The target is a four-helix bundle copper-binding protein from Algoriphagus, possibly one domain of it. Its site is a largely helical face where acidic side chains surround a few hydrophobic and basic ones.

Target sequence: MNTVNKITSSLIESCELCIDACVRCIDSCKGKPGMADCIKYCERCVDSCKDCIAANESSSLDRAVAMQHCVDACYNCAKECEKHEHDACIKCAEACRACIAECEMMLA

Starting antibody Fv: VH: EVQLVESGGGLVQPGGSLRLSCAASGFTVSDYSMHWVRQAPGKGLEWVASISLRLGYTYYADSVKGRFTISADTSKNTAYLQMNSLRAEDTAVYYCARDNIGEVKSALDYWGQGTLVTVSS VL: DIQMTQSPSSLSASVGDRVTITCRASQSIRKFLAWYQQKPGKAPKLLIYSASSLQSGVPSRFSGSRSGTDFTLTISSLQPEDFATYYCQQNLGKLQTFGQGTKVEIK

H: and L: mark the antibody's heavy and light chains, each numbered sequentially, and residues without a prefix belong to the target. The site spans Ile12 to Lys30 and Glu43 to Ser58. All structures and effects on binding here are computed, not measured. Each mutant is compared with the parent sequence, the best design up to that point, which stays the same unless a mutant replaces it.

What happens with H:p.Leu55Tyr in CDR-H2 and H:p.Gly102Asp in CDR-H3?

Prediction: The mutant is expected to bind far worse, and no reliable complex emerges. H:Leu55 lies against Arg44 and Asp47 in the parent, while H:Gly102 grazes Ile26 and Glu43. Tyrosine may be too bulky, or aspartate may repel Glu43, but the effects cannot be separated.

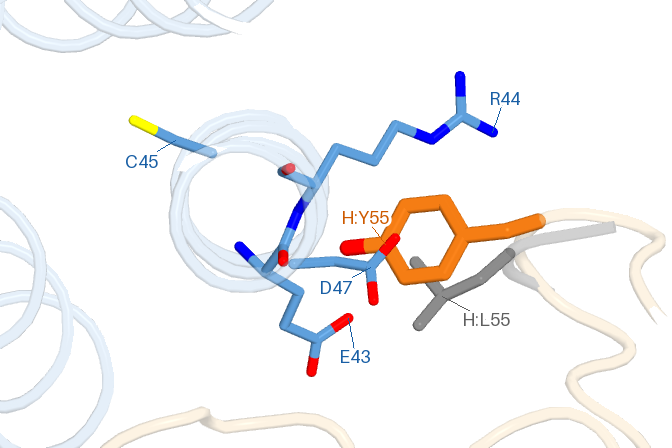
H:p.Leu55Tyr overlaid on the parent's pose near Glu43, Arg44 and Asp47, with the old side chain gray, the new one orange and target residues blue. Only one of the repeated predictions is pictured each time, with dashes for its possible hydrogen bonds; the text goes by what most predictions agree on, which may be fewer bonds.

How does H:p.Gly102Arg fare alongside H:p.Ser106Asn, both in CDR-H3?

Prediction: Predicted affinity falls sharply, leaving the binding mode uncertain. Arginine could complement Glu43 but needs much more room than glycine, and asparagine may not reproduce the hydrogen bond from H:Ser106 to Lys50. Either could be responsible.

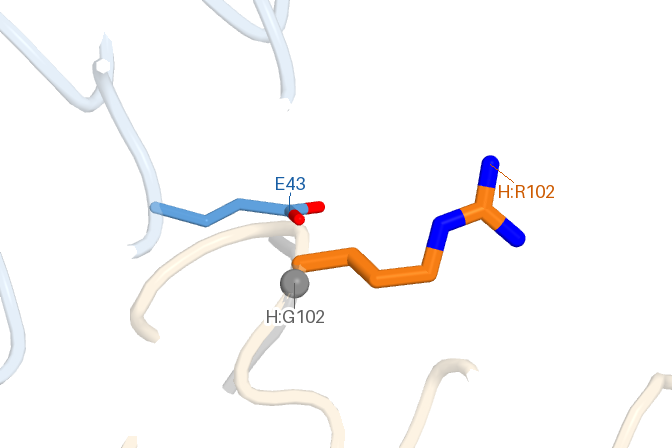
H:p.Gly102Arg overlaid on the parent's pose beside Glu43.

What does H:p.Ser33Pro do in CDR-H1?

Prediction: It outperforms the parent in silico and becomes the new parent sequence. Neither serine nor proline keeps a steady contact with the target, but H:Lys105 now rests against Val23. Proline restricts the backbone, so it may act indirectly by shaping the neighbouring loops.

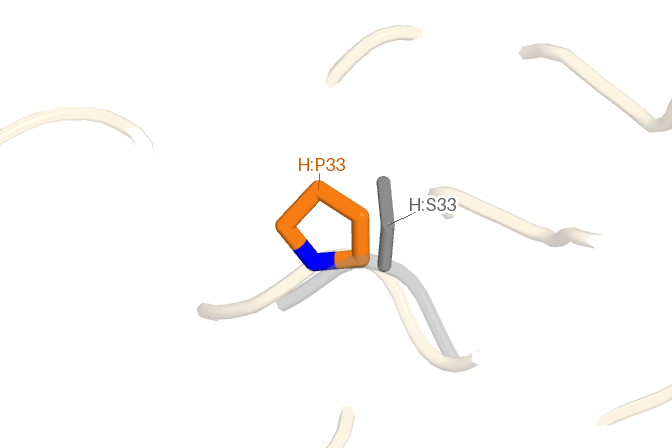
H:p.Ser33Pro, with no target residue near enough to draw.

What follows from L:p.Phe32Leu in CDR-L1 with L:p.Leu92Val in CDR-L3?

Prediction: The mutant is much less likely to bind, by the model, which cannot place it reliably. L:Phe32 covers Ile19, Lys50 and Ile53, and L:Leu92 covers Lys50, Ile53 and Ala54. Shrinking both plausibly leaves gaps over this shared patch.

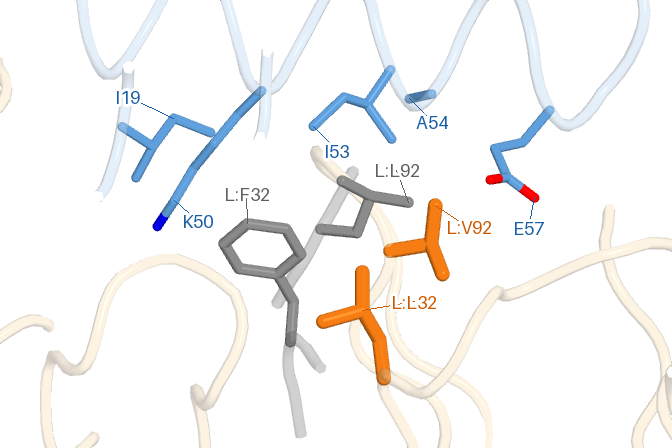
L:p.Phe32Leu and L:p.Leu92Val with Ile19, Lys50, Ile53 and Ala54.

How about H:p.Leu55Ile together with L:p.Phe32Ile?

Prediction: The pair is expected to hurt badly, and yields no dependable pose. Isoleucine is hydrophobic too, but branches closer to the backbone. That shape may fit poorly against Arg44 and Asp47, or in the ring's place over Ile19, Lys50 and Ile53.

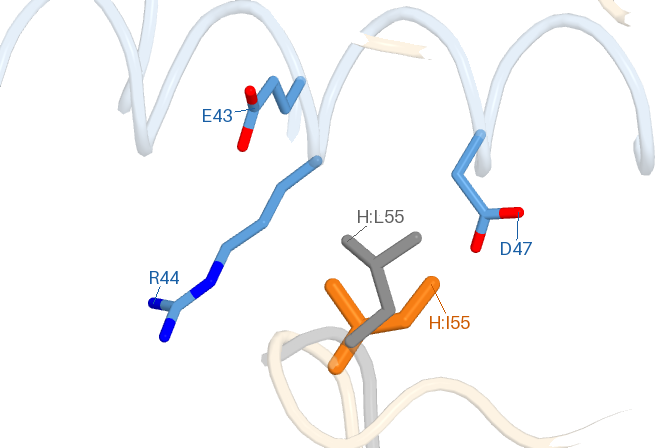
H:p.Leu55Ile overlaid on the parent's pose near Glu43, Arg44 and Asp47.

What comes of H:p.Ser106Glu with L:p.Ser28Glu in CDR-L1?

Prediction: This mutant underperforms in silico. H:Glu106 trades serine's hydrogen bond for a salt bridge to Lys50, while L:Glu28 still touches Glu57 but loses the hydrogen bond to it. H:Lys105 lets go of Asp20 and Val23, and H:Val104 meets Val23 instead. Charge repulsion at Glu57 or the rearranged CDR-H3 contacts may outweigh the new bridge.

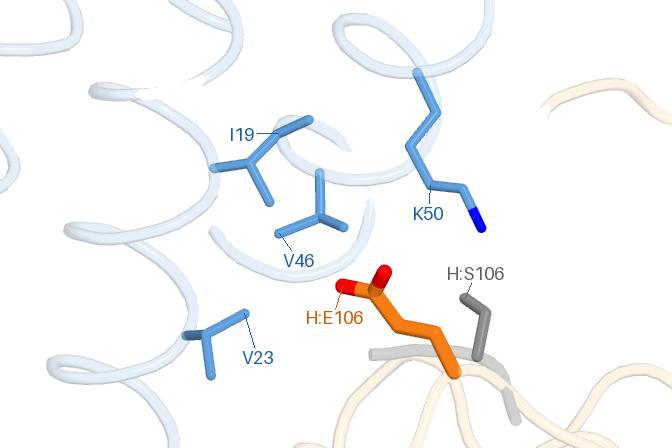
H:p.Ser106Glu with Ile19, Val23, Val46 and Lys50.

What results from H:p.Arg54Ala in CDR-H2 plus L:p.Ser28Asn?

Prediction: Predicted affinity rises, and both replacements are carried forward. H:Ala54 gives up arginine's salt bridge to Glu43 and merely brushes Arg44. L:Asn28 stays against Glu57 without serine's hydrogen bond, and L:Arg30 gains contact with Ile53. These mostly lost interactions do not readily explain the improvement, and neither replacement can be credited alone.

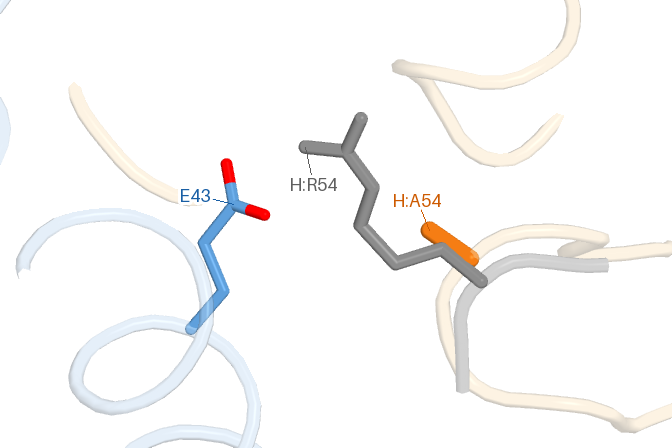
H:p.Arg54Ala beside Glu43.

What is the effect of L:p.Leu92Met?

Prediction: Binding is predicted to be far worse, with no trustworthy pose. Methionine is about as large as leucine but unbranched and more flexible. The surface formed by Lys50, Ile53 and Ala54 seems to need leucine's particular shape.

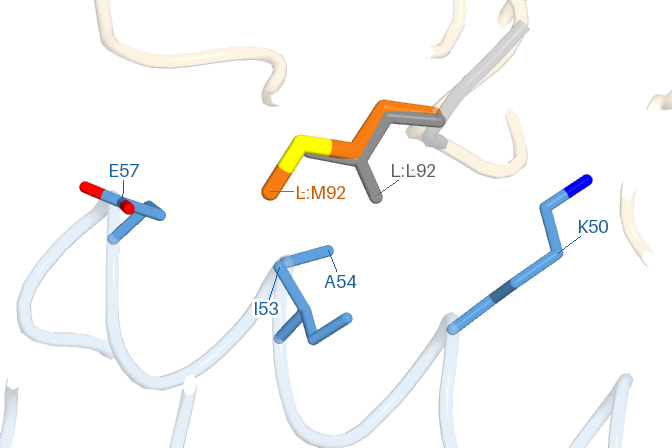
L:p.Leu92Met overlaid on the parent's pose near Lys50, Ile53 and Ala54.

How does H:p.Ser106Ala compare with the parent sequence?

Prediction: It is less likely to bind, by the model. Removing the hydroxyl ends the hydrogen bond to Lys50, which alanine only skims. Together with the asparagine and glutamate mutants, this suggests that a small hydrogen-bonding side chain suits the position.

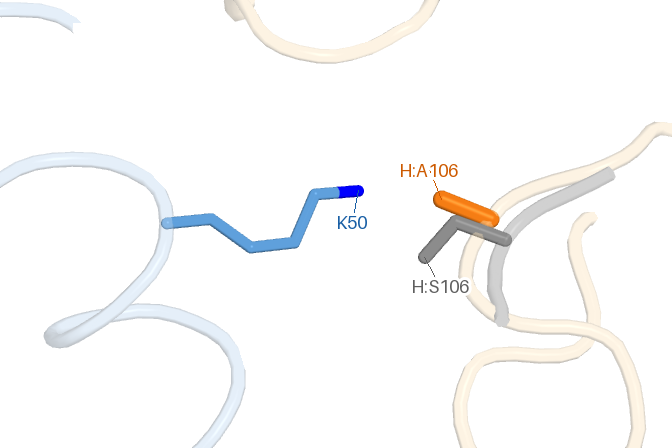
H:p.Ser106Ala beside Lys50.

What happens with H:p.Asn100Ser in CDR-H3?

Prediction: The replacement is expected to hurt. Asparagine makes only glancing contact with Lys30, and serine has no lasting contact at all. Further along, H:Ile101 leaves Val46 and H:Lys105 leaves Asp20 and Val23, although H:Val104 picks up Val23. The asparagine probably helps hold the loop in shape.

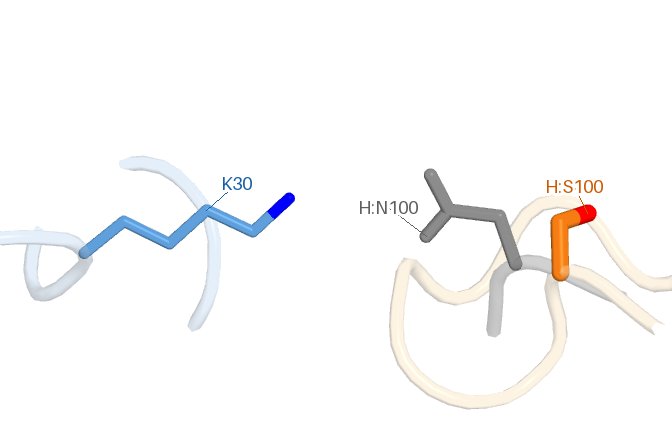
H:p.Asn100Ser near Lys30.

What does L:p.Phe32Leu do on its own?

Prediction: Predicted affinity drops steeply, and the model finds no convincing complex. In this parent the ring lies against Lys50. A flat aromatic face suits lysine's long hydrocarbon stem, and the smaller leucine probably cannot cover it as well.

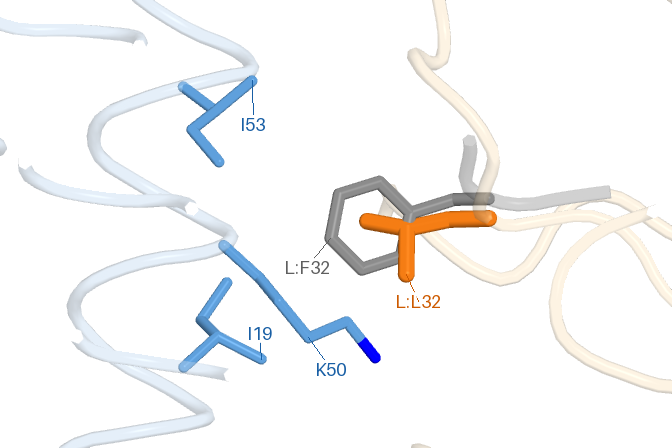
L:p.Phe32Leu with Ile19, Lys50 and Ile53.

How do H:p.Asp31Tyr in CDR-H1 and L:p.Lys94Arg in CDR-L3 fare together?

Prediction: They underperform by a wide margin in silico. H:Tyr31, like the aspartate, hardly reaches Glu43. L:Lys94 bridges both Asp47 and Asp51, whereas arginine holds only Asp51. H:Leu55 shifts from Asp47 to Glu43 and H:Ile101 loses Val46, while H:Tyr32 meets Lys30 and L:Gln27 hydrogen-bonds to the Ala54 backbone. Lysine may fit the acidic pair better, though the tyrosine could also cause the shift.

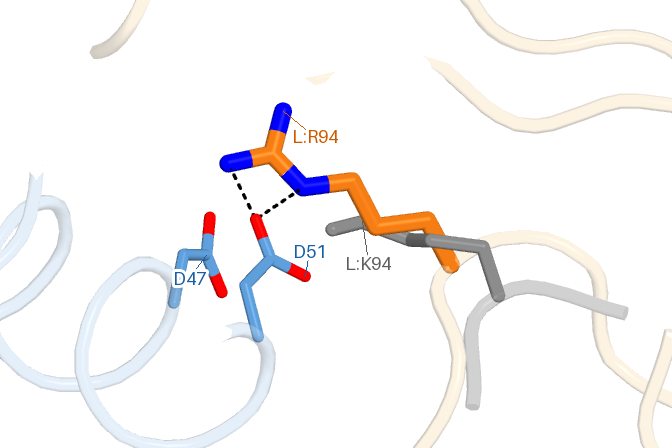
L:p.Lys94Arg with Asp47 and Asp51.

What about H:p.Ile101Val combined with H:p.Gly102Pro in CDR-H3?

Prediction: The mutant is predicted to bind much worse. H:Ile101 sits against Glu43 and Val46, contacts the shorter valine does not keep. Glycine lightly touches Val23, Ile26 and Asp27, and proline just reaches Ile26 and Glu43. H:Lys105 again loses Asp20 and yields Val23 to H:Val104. Lost reach, a distorted backbone or both may be the cause.

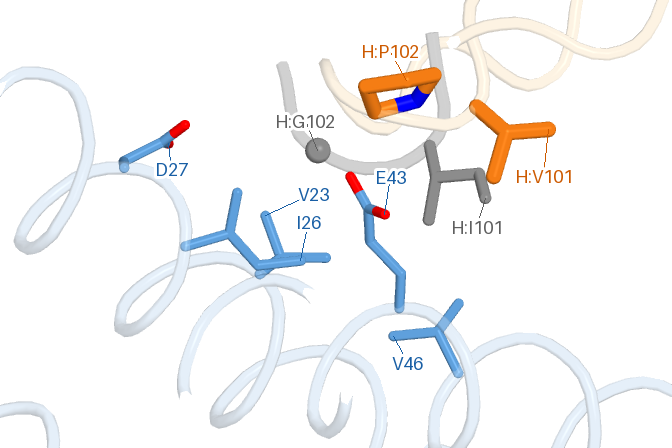
H:p.Ile101Val and H:p.Gly102Pro among Val23, Ile26, Asp27, Glu43 and Val46.

What follows from L:p.Leu92Tyr?

Prediction: It is expected to hurt greatly, and its placement on the target is unresolved. A large ring with a polar tip may not fit where leucine meets Lys50, Ile53 and Ala54. As with methionine, a close steric fit appears to be at stake.

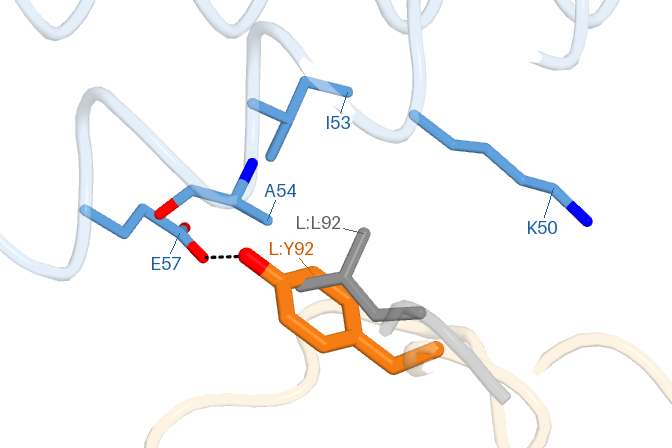
L:p.Leu92Tyr with Lys50, Ile53 and Ala54.

How does L:p.Phe32Ile behave by itself?

Prediction: It is far less likely to bind, by the model, and gives no credible pose. Like leucine, isoleucine offers no aromatic face to Lys50, which suggests that hydrophobicity alone is insufficient here.

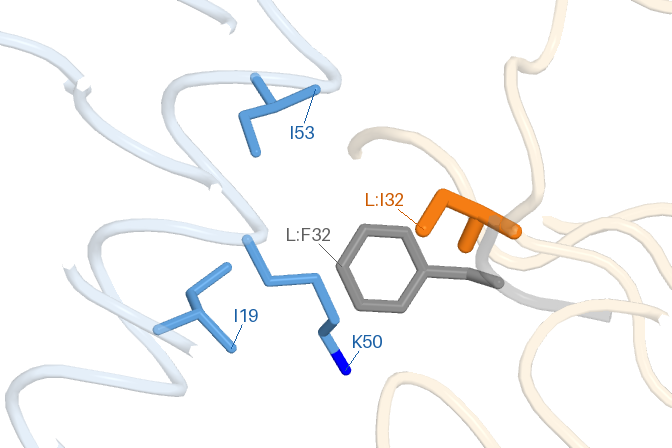
L:p.Phe32Ile with Ile19, Lys50 and Ile53.

What is the effect of H:p.Lys105Tyr in CDR-H3?

Prediction: This mutant is predicted to bind better and becomes the parent sequence. Lysine forms a salt bridge with Asp20 and touches Val23. Tyrosine hydrogen-bonds to Asp20, keeps Val23 and also reaches Ile19. Its ring and hydroxyl seem well matched to a hydrophobic patch with an acidic edge.

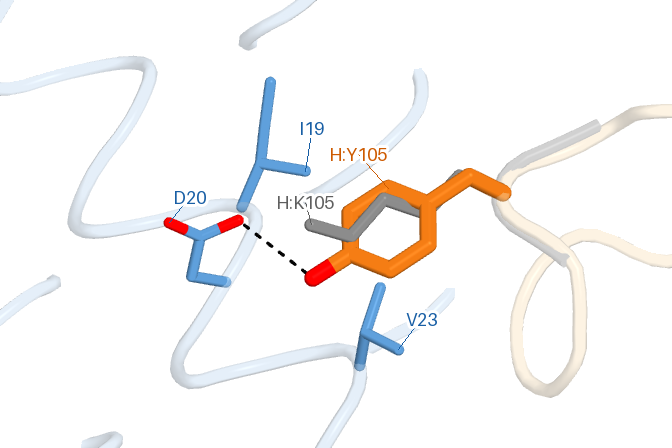
H:p.Lys105Tyr with Ile19, Asp20 and Val23.

The best design overall carries H:p.Ser33Pro, H:p.Arg54Ala, H:p.Lys105Tyr and L:p.Ser28Asn. It is predicted to bind far better than the starting antibody, with a confidently modelled interface.

Final sequence: VH: EVQLVESGGGLVQPGGSLRLSCAASGFTVSDYPMHWVRQAPGKGLEWVASISLALGYTYYADSVKGRFTISADTSKNTAYLQMNSLRAEDTAVYYCARDNIGEVYSALDYWGQGTLVTVSS VL: DIQMTQSPSSLSASVGDRVTITCRASQNIRKFLAWYQQKPGKAPKLLIYSASSLQSGVPSRFSGSRSGTDFTLTISSLQPEDFATYYCQQNLGKLQTFGQGTKVEIK

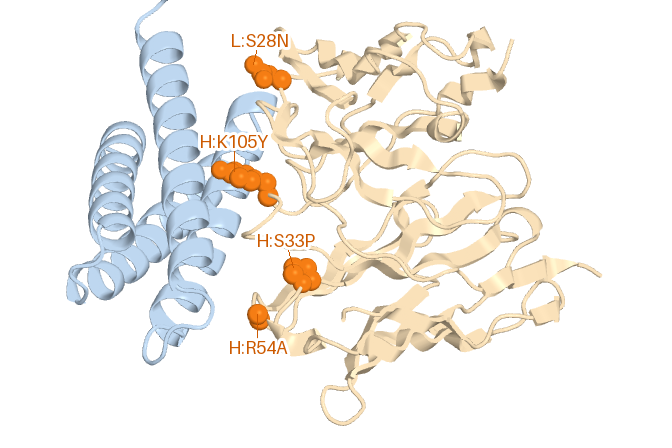
The final complex, with the target pale blue, the antibody pale orange and side chains that differ from the start as orange spheres.

For this target, the predictions favor closely fitted hydrophobic and aromatic side chains at the centre: L:Phe32 on Ile19 and Lys50, L:Leu92 on Lys50, Ile53 and Ala54, and H:Tyr105 on Ile19 and Val23. Lys50 also takes hydrogen bonds from the small H:Ser106 and through the backbone at L:Asn91. H:Ile101 covers Glu43 and Val46, and H:Leu55 covers Arg44 and Asp47.

Around that centre, positive side chains meet the acids: L:Arg30 pairs with Glu16 and Glu57, L:Lys31 with Asp20, and L:Lys94 with Asp47 and Asp51. A salt bridge is not always the preferred option, since the best design does without those from H:Arg54 and H:Lys105. H:Pro33 and H:Asn100 appear to help through loop shape.

The predictions argue against aliphatic substitutes for L:Phe32, reshaping L:Leu92, removing the H:Ser106 hydroxyl and shortening H:Asn100. Replacing H:Leu55, H:Ile101, H:Gly102 or L:Lys94 also looks risky, though that evidence comes only from paired replacements.